The target is a YolD-like family protein from Staphylococcus.

Target sequence: LDDQLTVLNEKVNWKKFFKEKAIVTYWKQGYYYQHEAYIKTVDTFNQVIISSNEDGNETMEIPMKNIKDIE

Starting binder sequence: SEAARARAIGERLRSLYRAARDAVDDPDSSPEERRSAIRELSDEVELLAGQGGLSDYARQAISLARRSARLFLRRAEERDRRQ

The two are predicted to dock like this:
């Protein structure tokens, strides 16, 4: 059992359930970025999350493997 | 109302979840602090789960909180073994 991935999944589930804004720290092209957004979808087949702005009209797909933490 | 009760259940469980998560993740927490926070979450989950007339929202919050309590217990037990 991968406790770190399990912890991350639980944080995602709580943020999604309460529709809370999250701060996602993720790796991309040599740097860590922080992305403040709502978690709309967890795509378990592709192992990605789909985040969005408040209005839902700007989305960003972030691979779970690249996520360091969610606040 | 039913909606208000469901929101109150969700908010209560989220608060207990955060307290348990913080205790488990705190490098300076004691075993007693971790166990106490997890037990408060777990006890509330089982108390609420025993009630009838729960909405889908409340049932989902209870299910999520139960899974989190189990996760936190495993993590706390592992940490206790290494100390």
């Amino acid at each position: 059992l991968d406790d770190q991935l399990t912890v991350l999944n639980e944080k995602v589930n709580w943020k999604k359930f309460f529709k809370e804004k999250a701060i996602v720290t993720y790796w991309k092209q040599g740097y860590y970025y922080q992305h403040e957004a709502y978690i709309k979808t967890v795509d378990t087949f592709n192992q990605v999350i789909i985040s969005s702005n408040e209005d839902g009209n700007e989305t960003m797909e972030i691979p779970m493997k690249n996520i360091k933490d969610i606040e | 109302s039913e909606a208000a009760r469901a929101r109150a259940i969700g908010e209560r469980l989220r608060s207990l979840y955060r307290a348990a998560r913080d205790a488990v993740d705190d490098p300076d927490s004691s075993p007693e602090e971790r166990r106490s926070a997890i037990r408060e979450l777990s006890d509330e989950v089982e108390l609420l789960a025993g009630q009838g007339g729960l909405s889908d929202y409340a049932r989902q919050a209870i299910s999520l909180a139960r899974r989190s309590a189990r996760l936190f217990l495993r993590r706390a037990e592992e940490r206790d073994r290494r100390q």

All structures and binding outcomes described here were computed, and none was measured.

The S63D variant's predicted affinity for the target was about unchanged. Neither serine nor aspartate at this position on the binder's third helix made a steady contact with the target, which probably explains why the added charge mattered little. The starting design was kept.

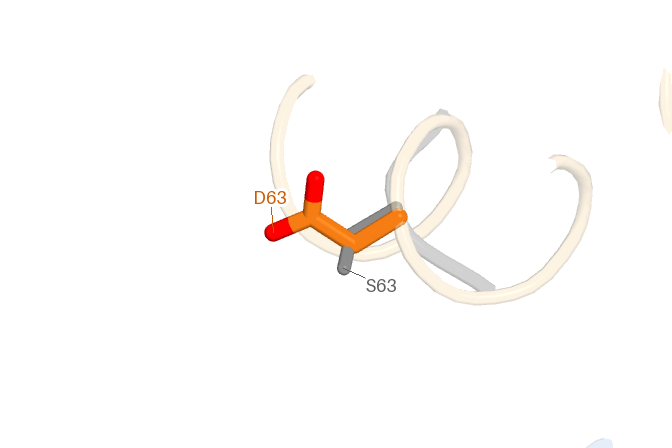
S63D, with the old side chain in gray and the new one in orange; target residues, blue in these close-ups, are too distant to appear here. The close-ups each come from a single predicted structure, whose polar contacts are dashed; some don't hold up in repeat predictions, and the text doesn't count them.

The L64I variant was expected to bind less tightly than the best design so far. Leu64, also on the third helix, had rested against the target's Asn13, Trp14 and Phe17. Isoleucine kept the aromatic partners but lost Asn13, and despite some gains nearby, the binder lost Ala65's contact with Trp14 and Ser68's hydrogen bond to the target's Glu10. Branching next to the backbone may have suited this site less well.

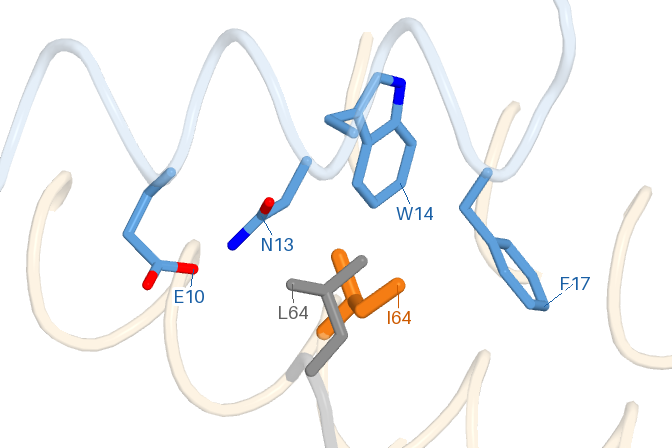
L64I with the target's Glu10, Asn13, Trp14 and Phe17.

With L64Q installed, the binder was predicted to be far inferior. No reliable placement on the target emerged, so there were no new contacts to inspect. Glutamine's polar amide was probably a poor substitute for leucine against the rings of the target's Trp14 and Phe17.

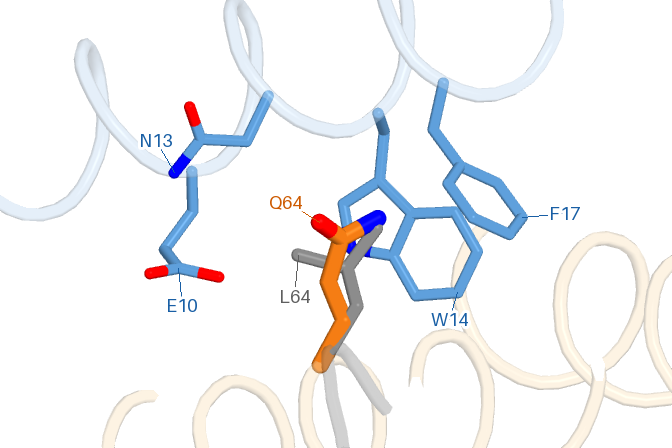
L64Q beside Glu10, Asn13, Trp14 and Phe17 of the target.

With A65V in place, modelled binding was much worse. Valine still touched the target's Trp14, as alanine had, but the binder's Ser68, one helical turn away, lost its hydrogen bonds to Glu10 and Trp14. A new salt bridge from binder Arg74 to target Asp3 did not compensate. The extra bulk may have kept the helix from seating closely.

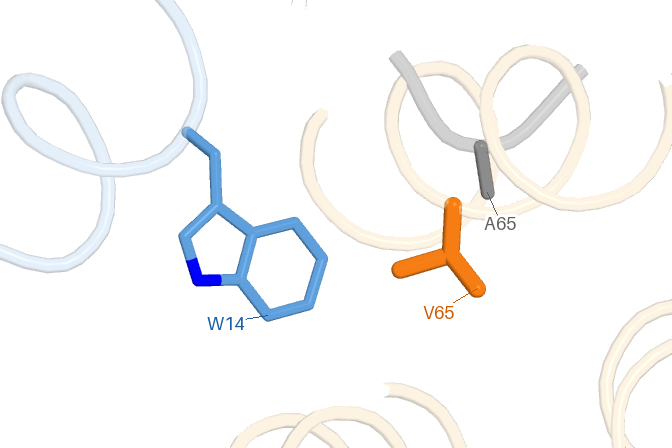
A65V with the target's Trp14.

The L64F variant's predicted affinity fell sharply, and its position on the target was uncertain. Phenylalanine is hydrophobic like leucine, but its broad, rigid ring may not have fitted the space by the target's Asn13, Trp14 and Phe17.

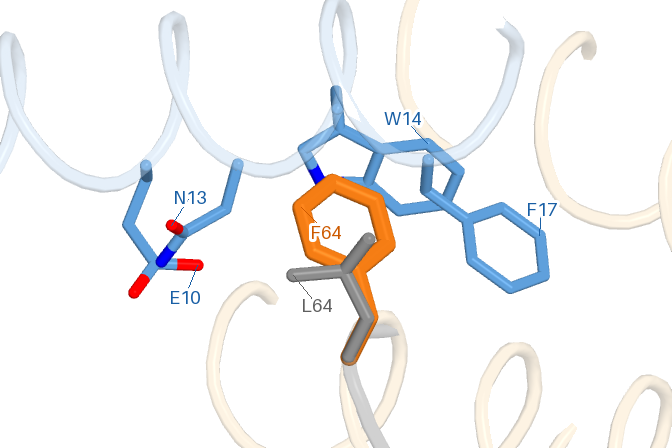
L64F, laid onto the earlier design's pose, with the target's Glu10, Asn13, Trp14 and Phe17.

The Y17N + L64E variant was expected to bind far less tightly than the best design so far, and it yielded no dependable complex. Tyr17, on the binder's first helix, had lain against the target's Trp14, which Leu64 also touched. Both changes put polar groups by that ring, but this variant alone could not separate their effects.

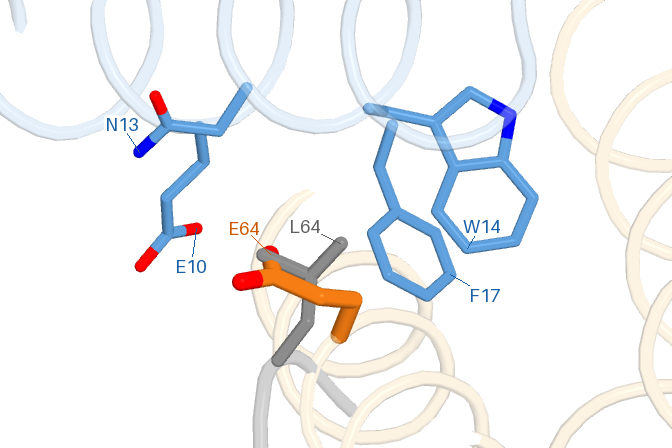
The L64E change of Y17N + L64E, with the target's Glu10, Asn13, Trp14 and Phe17.

With only L64E installed, the binder was again predicted to be far inferior, with no trustworthy placement. Glutamate probably paid heavily for burying its charge against the target's aromatic rings, near the acidic Glu10. This change was enough to cause a large loss, leaving the effect of Y17N unknown.

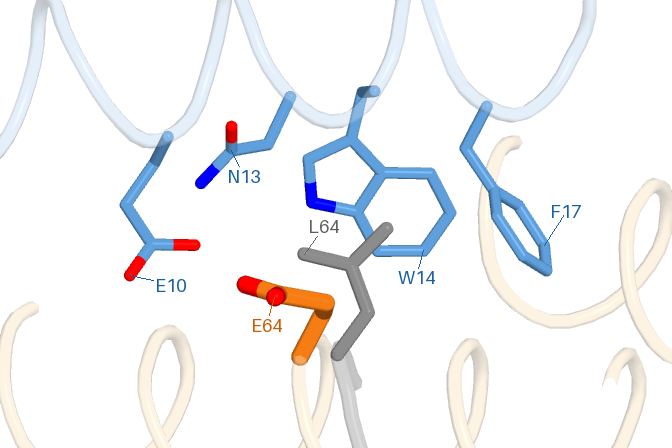
L64E alone, with the target's Glu10, Asn13, Trp14 and Phe17.

With A65L in place, computed binding was much poorer. Alanine's contact with the target's Trp14 gave way to a complex that could not be modelled with confidence. Together with the valine result, this suggested that position 65 had little room beyond a methyl group.

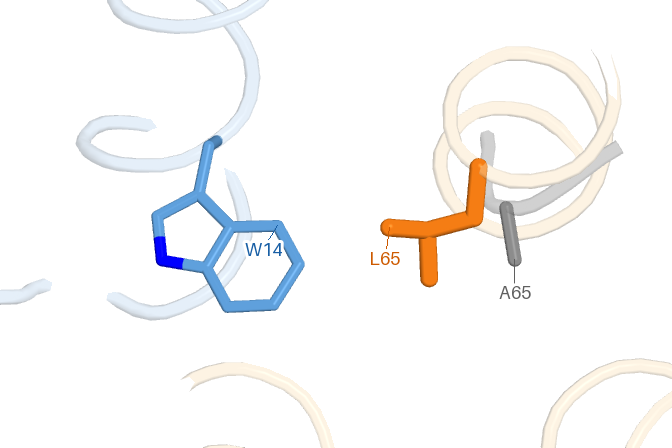
A65L next to the target's Trp14.

The R14S variant's predicted affinity dropped steeply. Arg14, on the binder's first helix, had lain against the target's Trp14 and Phe18 while forming a salt bridge with Glu20 in a loop. Serine offered only a hydrogen bond to Glu20. The binder's Ser68 also lost its hydrogen bonds, although Arg74 gained a salt bridge to the target's Asp3. Arginine probably suited the site because it combines a long chain for covering rings with a positive tip.

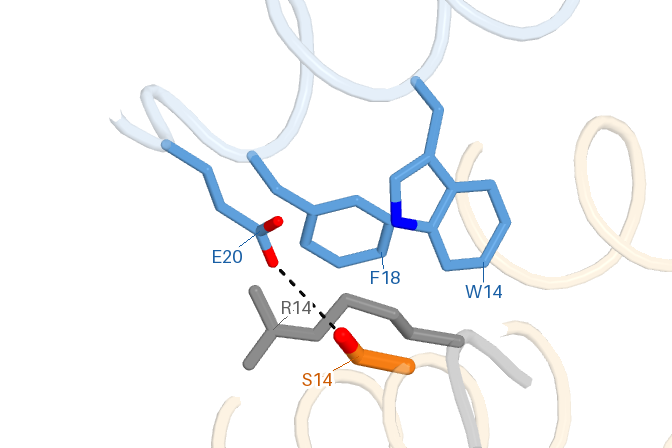
R14S with the target's Trp14, Phe18 and Glu20.

The L64M variant was expected to bind more tightly than the best design so far. Methionine touched the target's Asn13, Trp14 and Phe17 just as leucine had, so the contacts alone did not explain the gain. Its flexible, unbranched, nonpolar chain may have followed that surface more closely. L64M was carried forward.

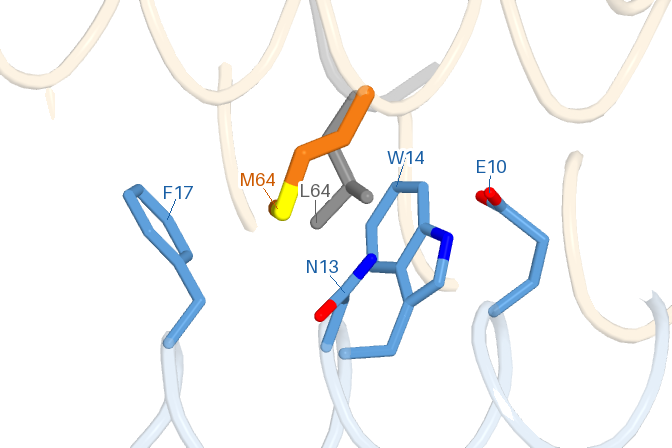
L64M with the target's Glu10, Asn13, Trp14 and Phe17.

With A61K added, the binder was predicted to be far inferior and had no well-defined placement. Ala61, on the third helix, had sat against the target's Phe17. A long, charged lysine was probably hard to accommodate in that close, nonpolar contact.

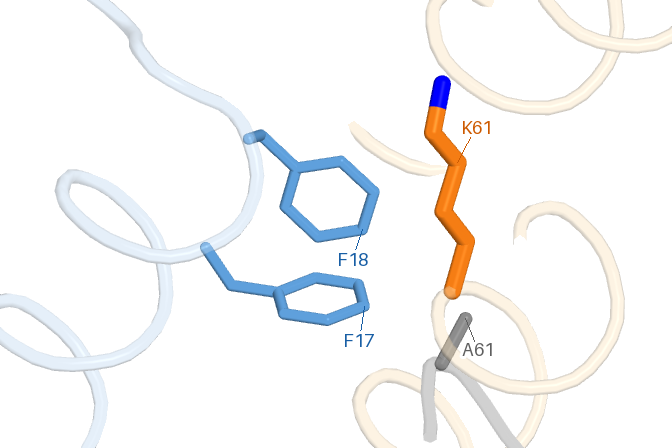
A61K with the target's Phe17 and Phe18.

With M64S + R67A in place, modelled binding was much worse, and the arrangement of the complex was uncertain. Serine lacked methionine's reach toward the target's Asn13, Trp14 and Phe17, while alanine could not replace Arg67's packing and salt bridge with the target's Glu10. Either loss, or both, could have been responsible.

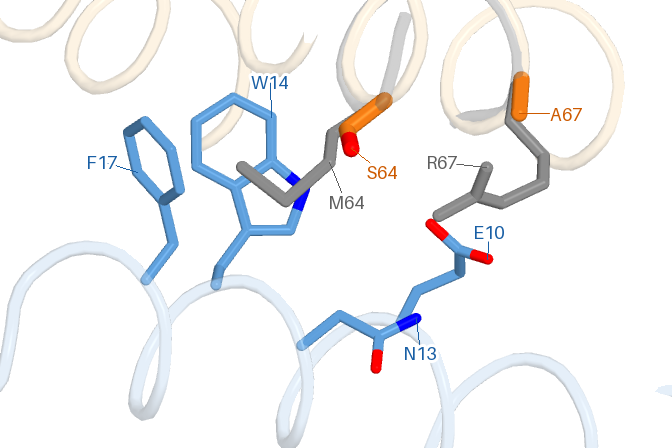
M64S + R67A, laid onto the earlier design's pose, with the target's Glu10, Asn13, Trp14 and Phe17.

The L71T + R75H variant's predicted affinity increased. Farther along the third helix, Thr71 kept leucine's contacts with the target's Thr6, Val7 and Glu10, and His75 kept arginine's contact with Val7. Elsewhere, the binder's Ser68 gained packing against Glu10, while its Arg21 met the target's Lys11 and its Asp25 formed a salt bridge with that lysine. The shorter side chains may have let the binder settle closer, though neither change could be credited separately. Both were carried forward alongside L64M.

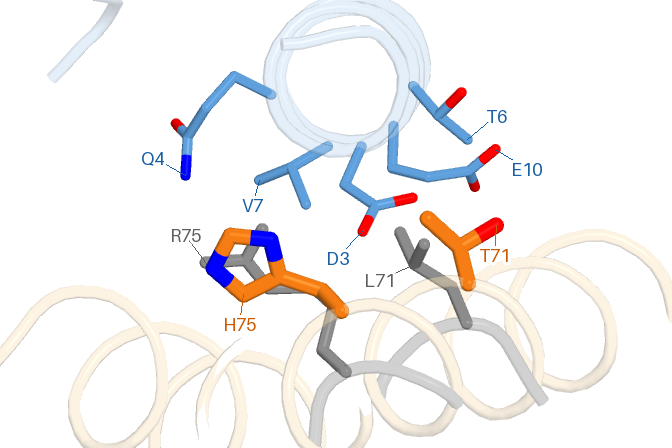
L71T + R75H with the target's Asp3, Gln4, Thr6, Val7 and Glu10.

The Q60L + A65E variant was expected to bind far less tightly than the best design so far, and no credible complex was obtained. Gln60 had touched the target's Phe17, and Ala65 its Trp14. Glutamate brought bulk and charge to a position where larger residues had already fared badly, making it the likelier cause, but Q60L was not tested alone.

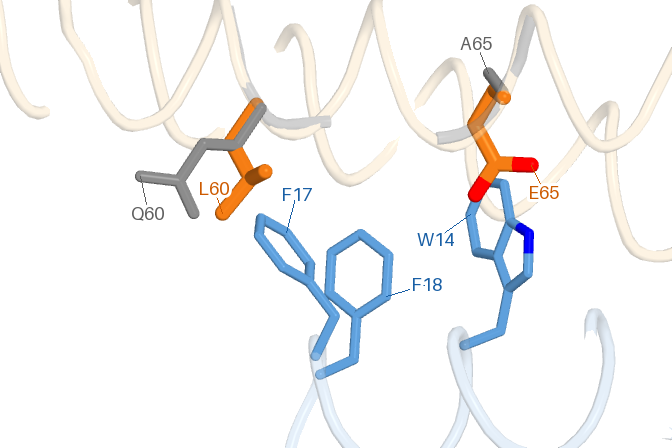
Q60L + A65E, laid onto the earlier design's pose, with the target's Trp14, Phe17 and Phe18.

With L13G installed, the binder was predicted to be far inferior. Leu13, on the first helix, had only grazed the target's Trp14. Glycine made no steady contact, and the binder's Ser68 lost its packing against the target's Glu10. These small differences hardly explained so large a loss. Glycine may instead have destabilized the helix or removed support within the binder.

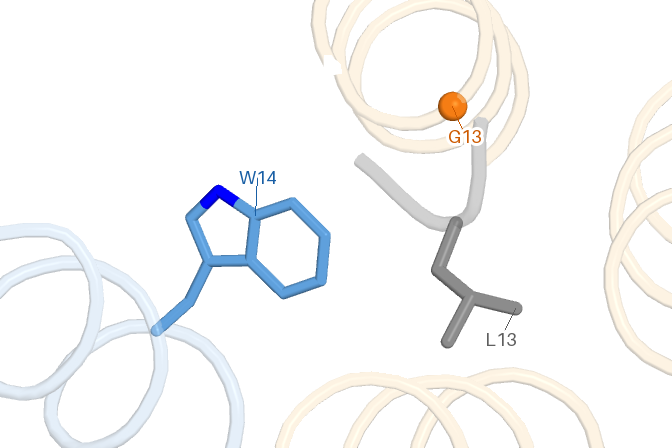
L13G with the target's Trp14.

With M64T in place, computed binding was worse. Threonine kept methionine's contacts with the target's Trp14 and Phe17 but lost Asn13. The binder's Arg14 and Ala61 gained packing contacts, but Ser68 lost its hydrogen bond to Trp14, and Arg67 and Phe72 stopped packing against the target's Glu10 and Val7, respectively. Threonine, like isoleucine, branches next to the backbone, and their shared loss of Asn13 suggested too little reach. Met64 was retained.

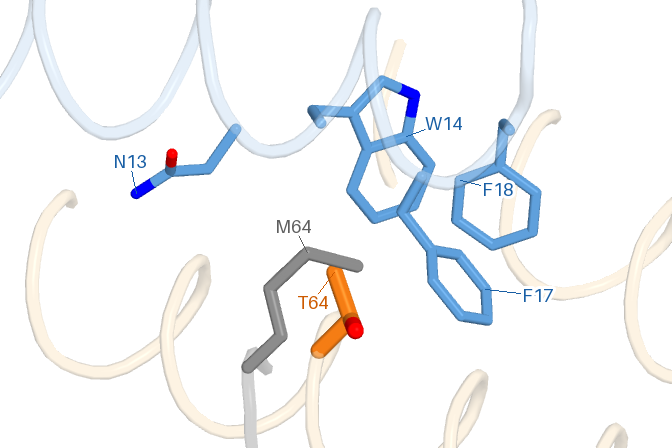
M64T with the target's Asn13, Trp14, Phe17 and Phe18.

The best design overall carried L64M + L71T + R75H. It was predicted to bind far better than the starting design, with a confidently modelled interface.

Final binder sequence: SEAARARAIGERLRSLYRAARDAVDDPDSSPEERRSAIRELSDEVELLAGQGGLSDYARQAISMARRSARTFLRHAEERDRRQ

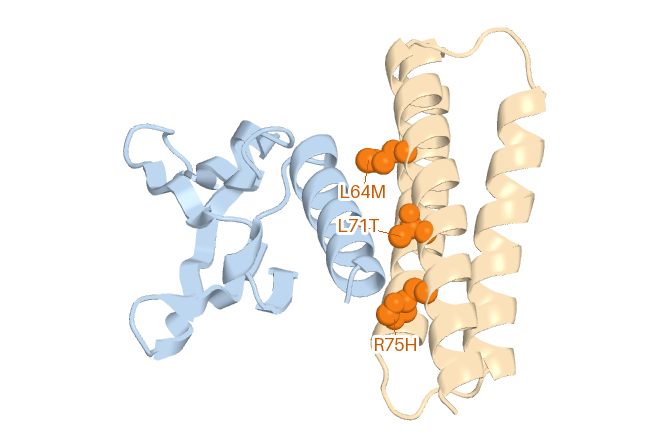
The whole final complex, with the target in pale blue, the binder in pale orange and the side chains that differ from the start as orange spheres.

The predictions favor a binder that closely covers the target's helical Trp14 and Phe17. Binder position 64 is central and does best with a flexible, nonpolar side chain that also reaches Asn13: methionine first, then leucine. Isoleucine and threonine are less favorable there, and phenylalanine, glutamine and glutamate much less so. Alanine is favored at the neighboring positions 61 and 65, where every larger replacement tried came with a large predicted loss. On the first helix, the predictions favor arginine at 14, spanning the target's Trp14, Phe18 and Glu20, and leucine over glycine at 13.

Around the target's Glu10, the favored design keeps Arg67's salt bridge and Ser68's hydrogen bonds, although neither residue was changed alone. Thr71 and His75 are favored as a pair over the target's Val7, while position 63, clear of the interface, tolerates aspartate. The changes to avoid are those that crowd the target's aromatic patch, bury polar or charged groups against it, or strip away the side chains that cover it.